The starting design is an 83-residue minibinder modelled against the bacterial small ribosomal subunit protein uS3. It lays its second strand along a target strand and its first helix across the neighbouring side chains.

Target sequence: MGQKLPPLAMRVGLYEPWRSRWFAKKKLFSKFLVEDQKIRKHIMENYRFAQVSRVDIERTHNQLTVIVYTARPALLIGKRGQQIERLQSEIQEMTDMEVQAPRIIEIEKPELDARLVAEAIKEQLLRRANHRRVMKRAAQATMDAGAKGIKIQIKGRIGGADMSRKEILIRGRVPLATLRSDVDYALAEAYTKYGAIGIKVWIYKGEYPLKGKGDETGAKTDTA

Starting design: GDFDPNNAYFRVVIDGLPSEEEADARLERILEALMEIIAEVLDYDPDLEAVLNRDFDDDGRLTVEAESNSEEVVRRFERYVRQ

Backbone model:
Amino acid sequence: MGQKLPPLAMRVGLYEPWRSRWFAKKKLFSKFLVEDQKIRKHIMENYRFAQVSRVDIERTHNQLTVIVYTARPALLIGKRGQQIERLQSEIQEMTDMEVQAPRIIEIEKPELDARLVAEAIKEQLLRRANHRRVMKRAAQATMDAGAKGIKIQIKGRIGGADMSRKEILIRGRVPLATLRSDVDYALAEAYTKYGAIGIKVWIYKGEYPLKGKGDETGAKTDTA
Amino acid sequence: GDFDPNNAYFRVVIDGLPSEEEADARLERILEALMEIIAEVLDYDPDLEAVLNRDFDDDGRLTVEAESNSEEVVRRFERYVRQ
């Protein structure tokens, strides 16, 4: 019963900005939540070719801006901006607000992005690649890119097995429940003819600096 | 195949579990212990890798397998499980 918060949820408001940044009165609140979900689902499902990691949504007065984090921004923009204009029109059909031009942010190291790693594992499992080899290769790539640790869990009828299995690969250090720990987390699901396979990825990148006056003294800041 | 003969290995069978939900709950406790062991060993074995696999059968038997390039991780994990 005890569900744990994802690592990002523990850090929002301390180290990470909110992914939906708007205010709405009670009557509009649920409408905006549903719209945000539809917009995110649309982008994540139809723009996989651009390797989209996350979608942030900002709403001001009557304007809506979508921020798309992608490893392949050129593919999302398209020739002469045709693809991003199409995306803007698609979003406009989902809301009554005036949709602004989407903002694009490039992901420099996709191997350190838990969403992209999880989606890559998903695609390989859907192509029936050997799961142990896929997991080890993904973990090695993430560690080579500079991660301090990675944990990969897959659960389901792996390889079409008769029984559901859970396999967990761990490299390096992955702190479980520390607010200071920069752990990127993602969940992907691969729907096979034998059922769903769940893929969870945790990538430990380091610790956030402590906030407050505990260990921070004048000694480290004043050599003059 | 999948087994690396250079890795340390541990296997245990836990009988009498009434459901897969209880087997998964037991596995989560076992995994938390393994992660603590790994955190303690990691300072002097930075290439540490561990794989944990579980099967639960119709007879209520939970099989847990642990494999690691660290003998100490597997030894400490075995001691935890045997208690």
């Amino acid at each position: 019963m005890g569900q744990k918060l994802p690592p990002l949820a523990m850090r929002v408001g301390l180290y990470e900005p909110w992914r939906s940044r708007w205010f709405a009165k009670k009557k509009l609140f649920s409408k905006f939540l549903v719209e945000d979900q539809k917009i995110r689902k649309h982008i994540m499902e139809n723009y996989r070719f651009a390797q989209v990691s996350r979608v942030d949504i900002e709403r001001t007065h009557n304007q809506l801006t979508v921020i798309v984090y992608t490893a392949r921004p050129a593919l999302l923009i398209g020739k002469r901006g045709q693809q991003i204009e199409r995306l803007q029109s698609e979003i406009q059909e989902m809301t009554d607000m005036e949709v602004q031009a989407p903002r694009i942010i490039e992901i420099e190291k996709p191997e350190l992005d838990a969403r992209l790693v999880a989606e890559a594992i998903k695609e390989q499992l859907l192509r029936r690649a050997n799961h142990r080899r896929v997991m080890k290769r993904a973990a090695q790539a993430t560690m080579d890119a500079g991660a301090k640790g990675i944990k990969i869990q897959i659960k389901g009828r792996i390889g079409g097995a008769d029984m559901s299995r859970k396999e967990i690969l761990i490299r390096g250090r992955v702190p479980l429940a520390t607010l200071r720990s920069d752990v990127d987390y993602a969940l992907a699901e691969a729907y096979t003819k034998y059922g769903a396979i769940g893929i969870k990825v945790w990538i430990y990148k380091g610790e956030y600096p402590l906030k407050g006056k505990g260990d921070e003294t004048g000694a480290k800041t004043d050599t003059a | 195949g999948d087994f690396d003969p250079n890795n340390a290995y541990f296997r245990v069978v836990i009988d009498g579990l009434p459901s897969e939900e209880e087997a998964d709950a037991r596995l989560e406790r076992i995994l938390e212990a393994l992660m603590e062991i790994i955190a303690e060993v990691l300072d002097y074995d930075p290439d540490l890798e561990a794989v944990l696999n579980r099967d639960f059968d119709d007879d209520g038997r939970l099989t847990v397998e642990a494999e690691s390039n660290s003998e100490e991780v597997v030894r400490r994990f075995e001691r935890y499980v045997r208690q």

The backbones of binder Ala50, Leu52 and Arg54 hydrogen-bond to those of target Ile170, Ile168 and Lys166. From the helix, Leu31, Met35 and Ile38 cover target Ile168, Leu176 and Ile170, while acidic binder residues pair with surrounding lysines and arginines. All structures here are computer models, and every effect on binding is predicted from them rather than measured.

The first mutant changes binder leucine 34 to glutamine, and its predicted affinity sinks far below that of the start. Leu34, in the first helix, only grazes target Ile170, yet the mutant cannot be placed reliably on the target. So slight a contact hardly explains the loss; the leucine may instead support the binder's fold.

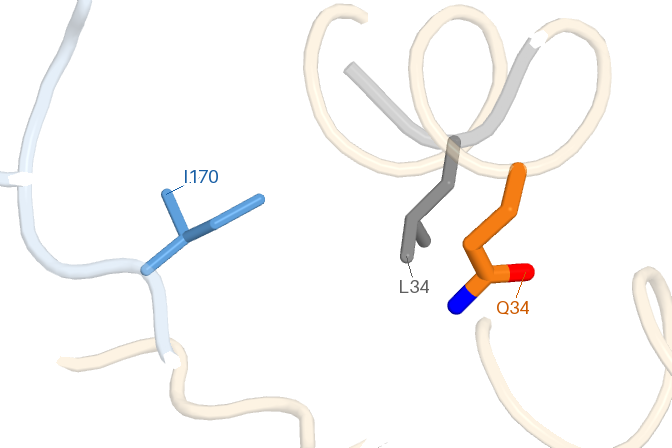
Leucine 34 to glutamine near target Ile170, with the old side chain gray, the new one orange and the target residue blue. Throughout, dashed lines are the polar contacts of just the one model drawn; the text goes by what most predictions agree on, which may be fewer bonds.

Phenylalanine 3 to tryptophan is predicted to be an affinity-enhancing change. Phe3, in a binder loop, has no consistent partner, whereas Trp3 rests against target Arg132. The larger ring plausibly offers the arginine's flat, charged group a better surface. Binder Glu67 moves its salt bridge from target Arg132 to Lys136, and binder Asp2 and Glu28 pick up target Asn130 and Lys4. This mutant becomes the running best.

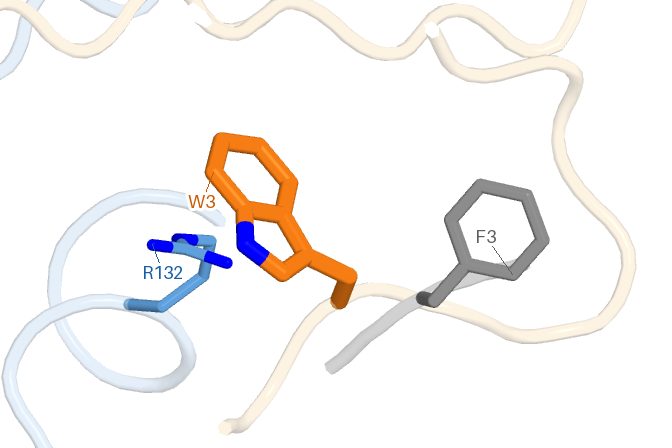
Phenylalanine 3 to tryptophan, with target Arg132.

With leucine 42 to glutamine and glutamate 67 to aspartate, computed affinity comes out behind the running best. In the helix, Leu42 touches target Gly172 and Arg173, and Gln42 keeps only the arginine. On the third strand, the shorter Asp67 pairs with target Arg132 in place of Lys136. Binder Glu28 also loses its salt bridge to target Lys4. Either mutation could be responsible, and neither is kept.

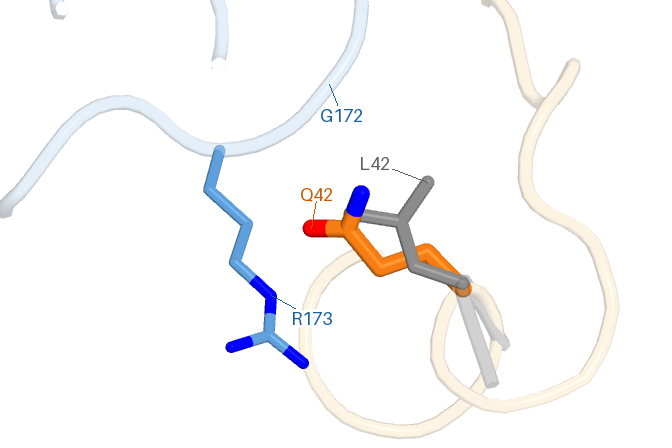
Leucine 42 to glutamine, with target Gly172 and Arg173.

Tryptophan 3 to glutamine plus leucine 31 to phenylalanine, modelled against the target, gives a large loss in affinity. The running best has Trp3 on target Arg132 and Leu31 on target Ile168; the mutant has no dependable bound arrangement. Removing the loop's ring and crowding the helix contact are both plausible causes, but they cannot be separated here.

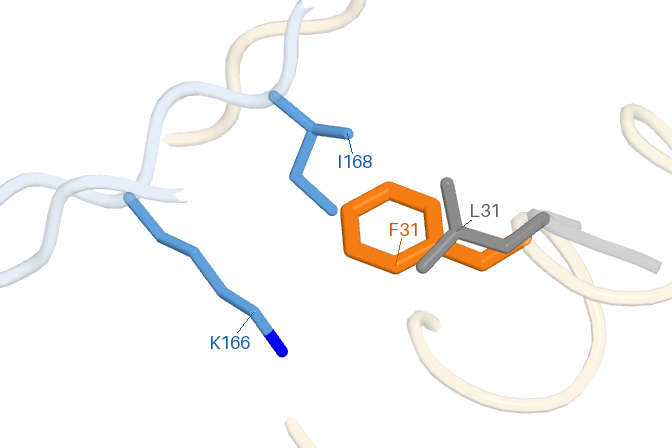
Leucine 31 to phenylalanine, with target Lys166 and Ile168.

For glutamate 49 to aspartate, affinity is expected to fall below the running best. From its binder loop, Glu49 forms salt bridges with target Lys136 and Arg171 and lies against Leu169. Asp49 merely touches Arg171, and binder Asp55 loses its bridge to target Arg165. Since the charge is unchanged, the likely cost is reach, aspartate being one carbon shorter.

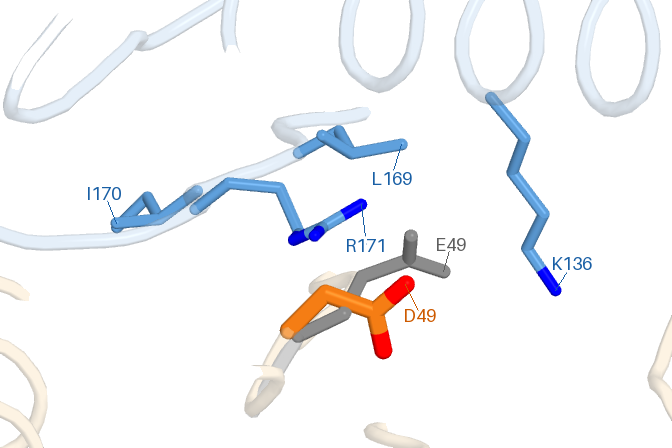
Glutamate 49 to aspartate, with target Lys136, Leu169, Ile170 and Arg171.

Isoleucine 38 to tyrosine with phenylalanine 56 to threonine is computed to enhance affinity. Tyr38 keeps the helix's contact with target Ile170 and extends to Gly172, hydrogen-bonding to its backbone. Strand position 56 only brushes target Met163 before and after. Binder Met35 gains contact with target Ile170, while binder Glu49 lets go of target Lys136. The tyrosine's bond is an appealing explanation, though no mutant isolates it. Both mutations join the running best.

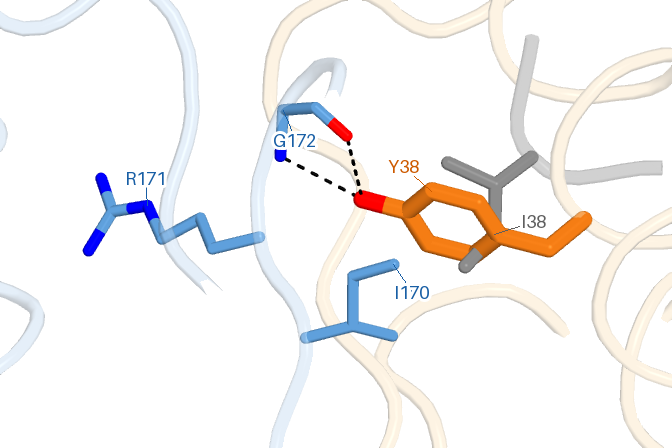
Isoleucine 38 to tyrosine, with target Ile170, Arg171 and Gly172.

Set against the running best, leucine 52 to phenylalanine with glutamate 67 to tryptophan comes out behind in predicted affinity. Phe52 retains the strand's backbone bond to target Ile168 and also leans against that residue. Trp67 gives up the salt bridge to target Lys136 and scarcely reaches Arg132, and binder Asp2 loses its bond to target Asn130. The lost polar contacts may outweigh the added packing.

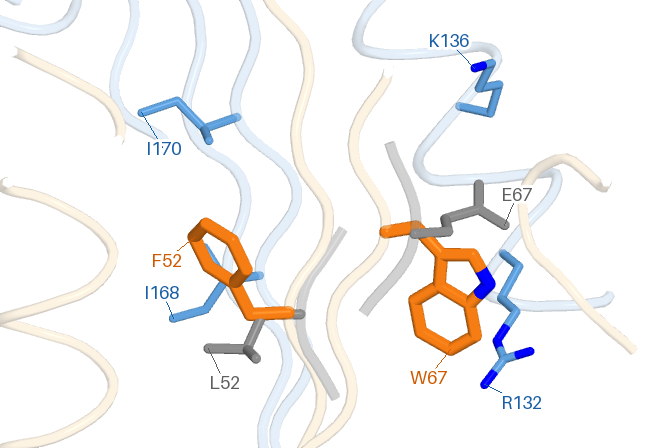
Leucine 52 to phenylalanine and glutamate 67 to tryptophan, with target Arg132, Lys136, Ile168 and Ile170.

Leucine 48 to arginine together with glutamate 49 to aspartate gives a large computed loss in affinity. In this binder loop, Leu48 skims target Ile170, Arg171 and Gly172, and Glu49 rests on Arg171; the mutant yields no trustworthy complex. Asp49 was already unfavorable alone, and an arginine near target Arg171 may add repulsion.

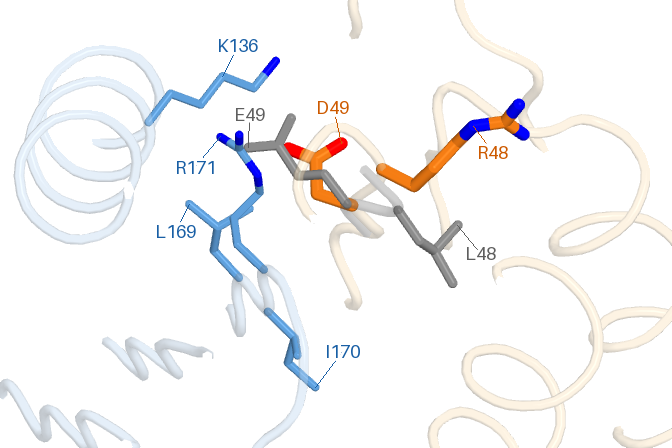
Leucine 48 to arginine and glutamate 49 to aspartate, with target Lys136, Leu169, Ile170 and Arg171.

With methionine 35 to arginine, predicted affinity drops far below the running best. Met35 lies against target Ile170, but Arg35 finds no lasting partner, and binder Leu31, a helical turn away, loses target Ile168. A charged group probably fits poorly where the helix covers these nonpolar side chains.

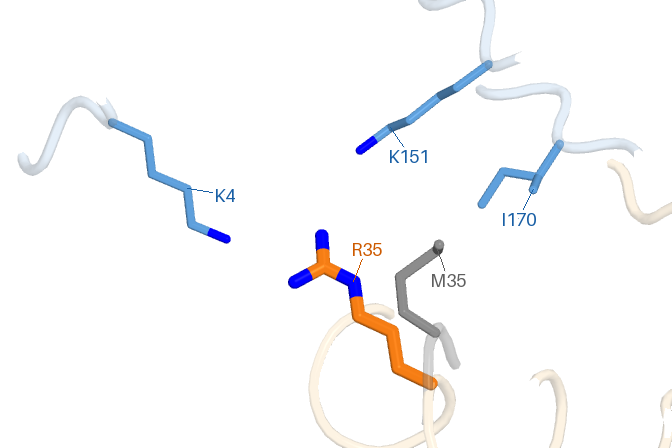
Methionine 35 to arginine, with target Lys4, Lys151 and Ile170.

Glutamate 49 to tryptophan is modelled as a strongly affinity-reducing change. Glu49 touches target Arg171, and Trp49 touches both that residue and Lys136, so the contacts alone do not explain the result. Taken with the aspartate mutant, it suggests that this positively charged patch prefers a side chain with both negative charge and sufficient length.

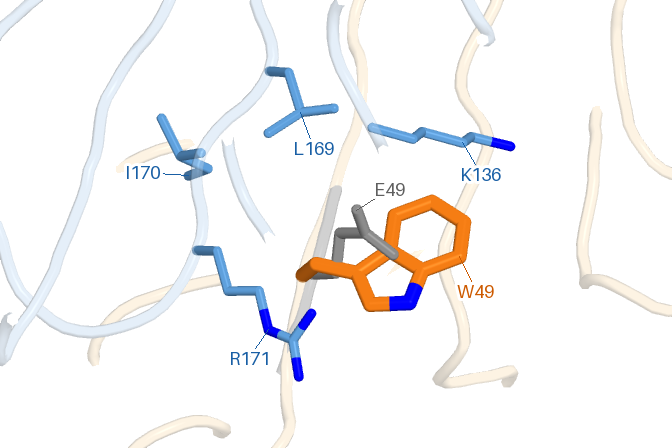
Glutamate 49 to tryptophan, with target Lys136, Leu169, Ile170 and Arg171.

The computed affinity of alanine 50 to proline comes out far behind the running best. Ala50, just before the binder's second strand, shares a backbone hydrogen bond with target Ile170, and the mutant has no reliable placement. Proline lacks an amide hydrogen and restricts the backbone, so it likely disrupts the strand pairing.

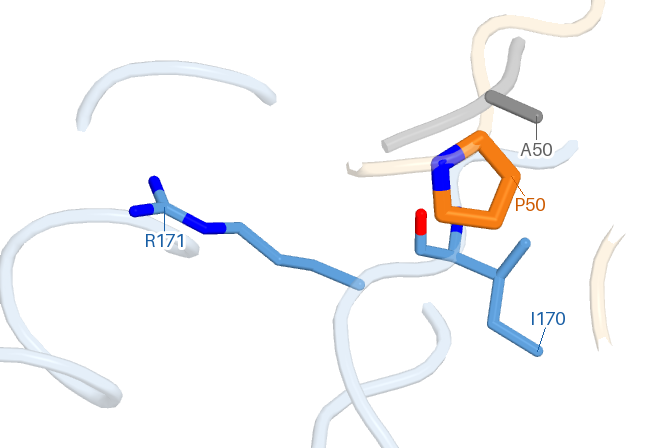
Alanine 50 to proline, laid onto the earlier design's pose, with target Ile170 and Arg171.

Leucine 42 to serine plus asparagine 53 to valine brings a predicted gain in affinity. Ser42 gives up the leucine's contact with target Gly172, stays against Arg173 and hydrogen-bonds to the backbone of Val174. Val53 touches target Glu167 as the asparagine did, but its branched side chain generally suits a strand better. Binder Glu49 also regains its salt bridge to target Lys136. The new bond, a steadier strand or both may help, and the pair is carried forward.

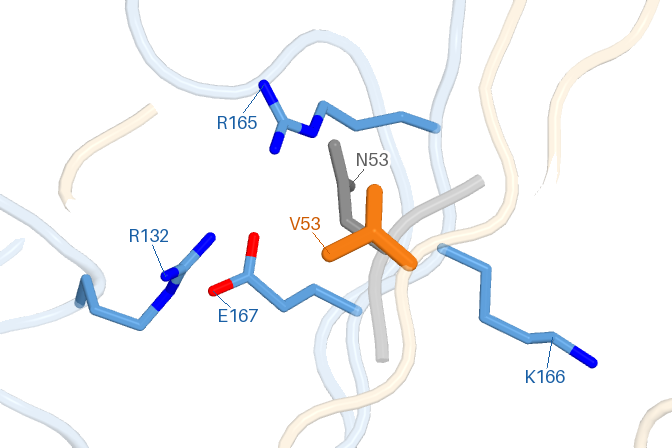
Asparagine 53 to valine, with target Arg132, Arg165, Lys166 and Glu167.

For aspartate 55 to alanine, modelled affinity rises above the running best. The salt bridge from Asp55 to target Arg165 disappears, Ala55 makes a backbone hydrogen bond with target Lys166, and the binder shifts. Its strand now pairs one residue along, with Val51 bonded to target Ile170 and Val53 to Ile168. In the helix, Asp24 and Leu27 engage target Lys166, and Leu34 meets Ile170. The gain probably belongs to this whole rearrangement, and Ala55 is kept.

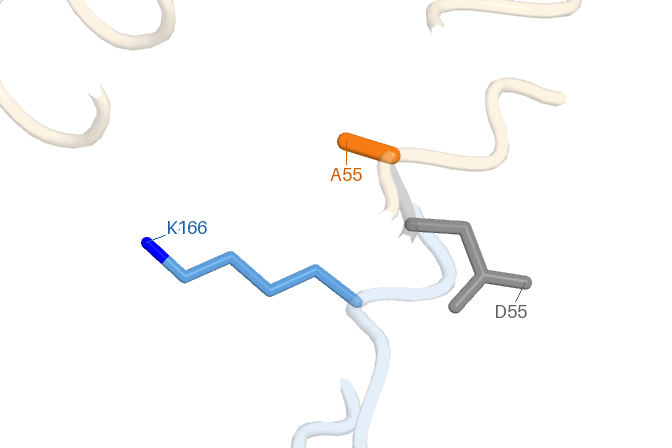
Aspartate 55 to alanine, with the old binder laid onto the new pose beside target Lys166.

Alanine 39 to aspartate with alanine 50 to leucine is predicted to reduce affinity sharply. In the helix, Ala39 sits against target Arg173, while Asp39 holds no contact despite its complementary charge. In the loop, Ala50 fits against target Leu169 and Arg171, while Leu50 only grazes Leu169 and Ile170. Salt bridges to target Lys166 and Lys4 also go. One or both sites may need a small side chain.

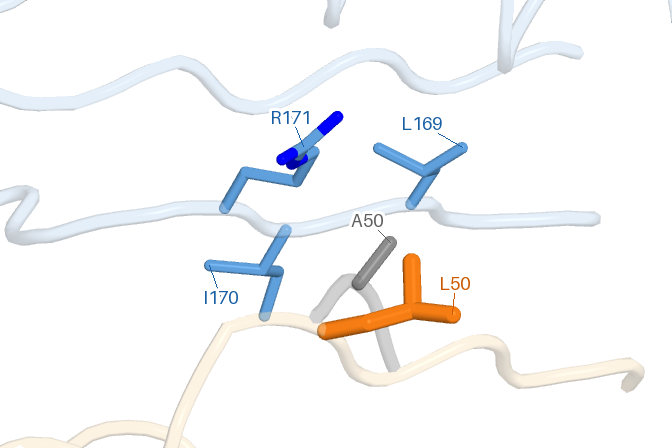
Alanine 50 to leucine, with target Leu169, Ile170 and Arg171.

Leucine 52 to valine with alanine 55 to threonine comes out behind the running best in computed affinity. Leu52 lies against target Arg132, Lys136 and Leu169. In the mutant the binder shifts, and Val52 bonds to the backbone of target Ile168, as in the earlier pairing. Thr55 touches target Met163 instead of bonding to Lys166, which binder Asp24 and Leu27 also lose. Together these strand mutations seem to undo the favorable alignment.

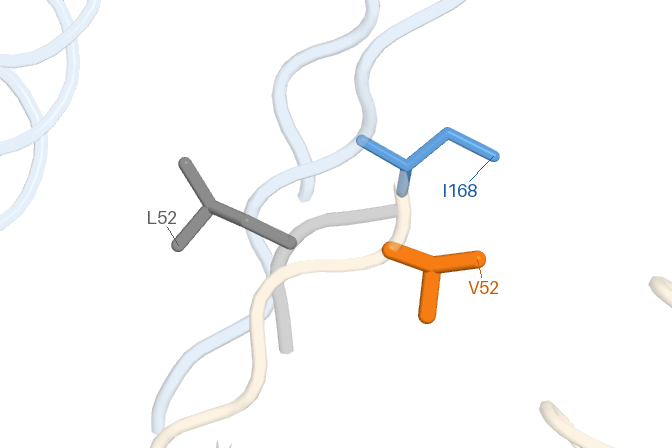
Leucine 52 to valine, with the old binder laid onto the new pose beside target Ile168.

The best design overall carries Trp3, Tyr38, Ser42, Val53, Ala55 and Thr56. Its interface is modelled with confidence, and its predicted affinity ranks far above the start.

Final design: GDWDPNNAYFRVVIDGLPSEEEADARLERILEALMEIYAEVSDYDPDLEAVLVRATDDDGRLTVEAESNSEEVVRRFERYVRQ

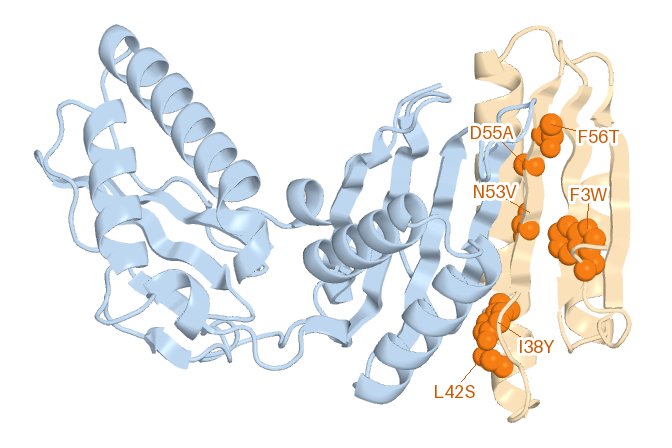
The whole final complex, with the target pale blue, the binder pale orange and the side chains that differ from the start as orange spheres.

Against this target, the predictions favor a binder strand that pairs with the backbone of target Ile170, Ile168 and Lys166, here through Val51, Val53 and Ala55. Alanine does better than aspartate at binder position 55, even at the cost of a salt bridge, and the resulting alignment sets binder Leu52 against target Leu169. Alongside, they favor a nonpolar helix face, with Leu31, Leu34 and Met35 over target Ile168 and Ile170.

At the edges, the models prefer tryptophan at binder position 3 against target Arg132, and the best design places acidic Asp24, Glu32 and Glu67 opposite target Lys166, Lys4 and Arg132. Binder Tyr38, bonded to the backbone of target Gly172, belongs to a favored pair of mutations, as does Ser42, though the serine has no steady contact in the final complex.

The predictions argue against glutamine at binder position 34, arginine at 35, proline at 50, and aspartate or tryptophan in place of Glu49, all tested in the earlier alignment. They also disfavor replacing the small Ala39 and Ala50 together with aspartate and leucine.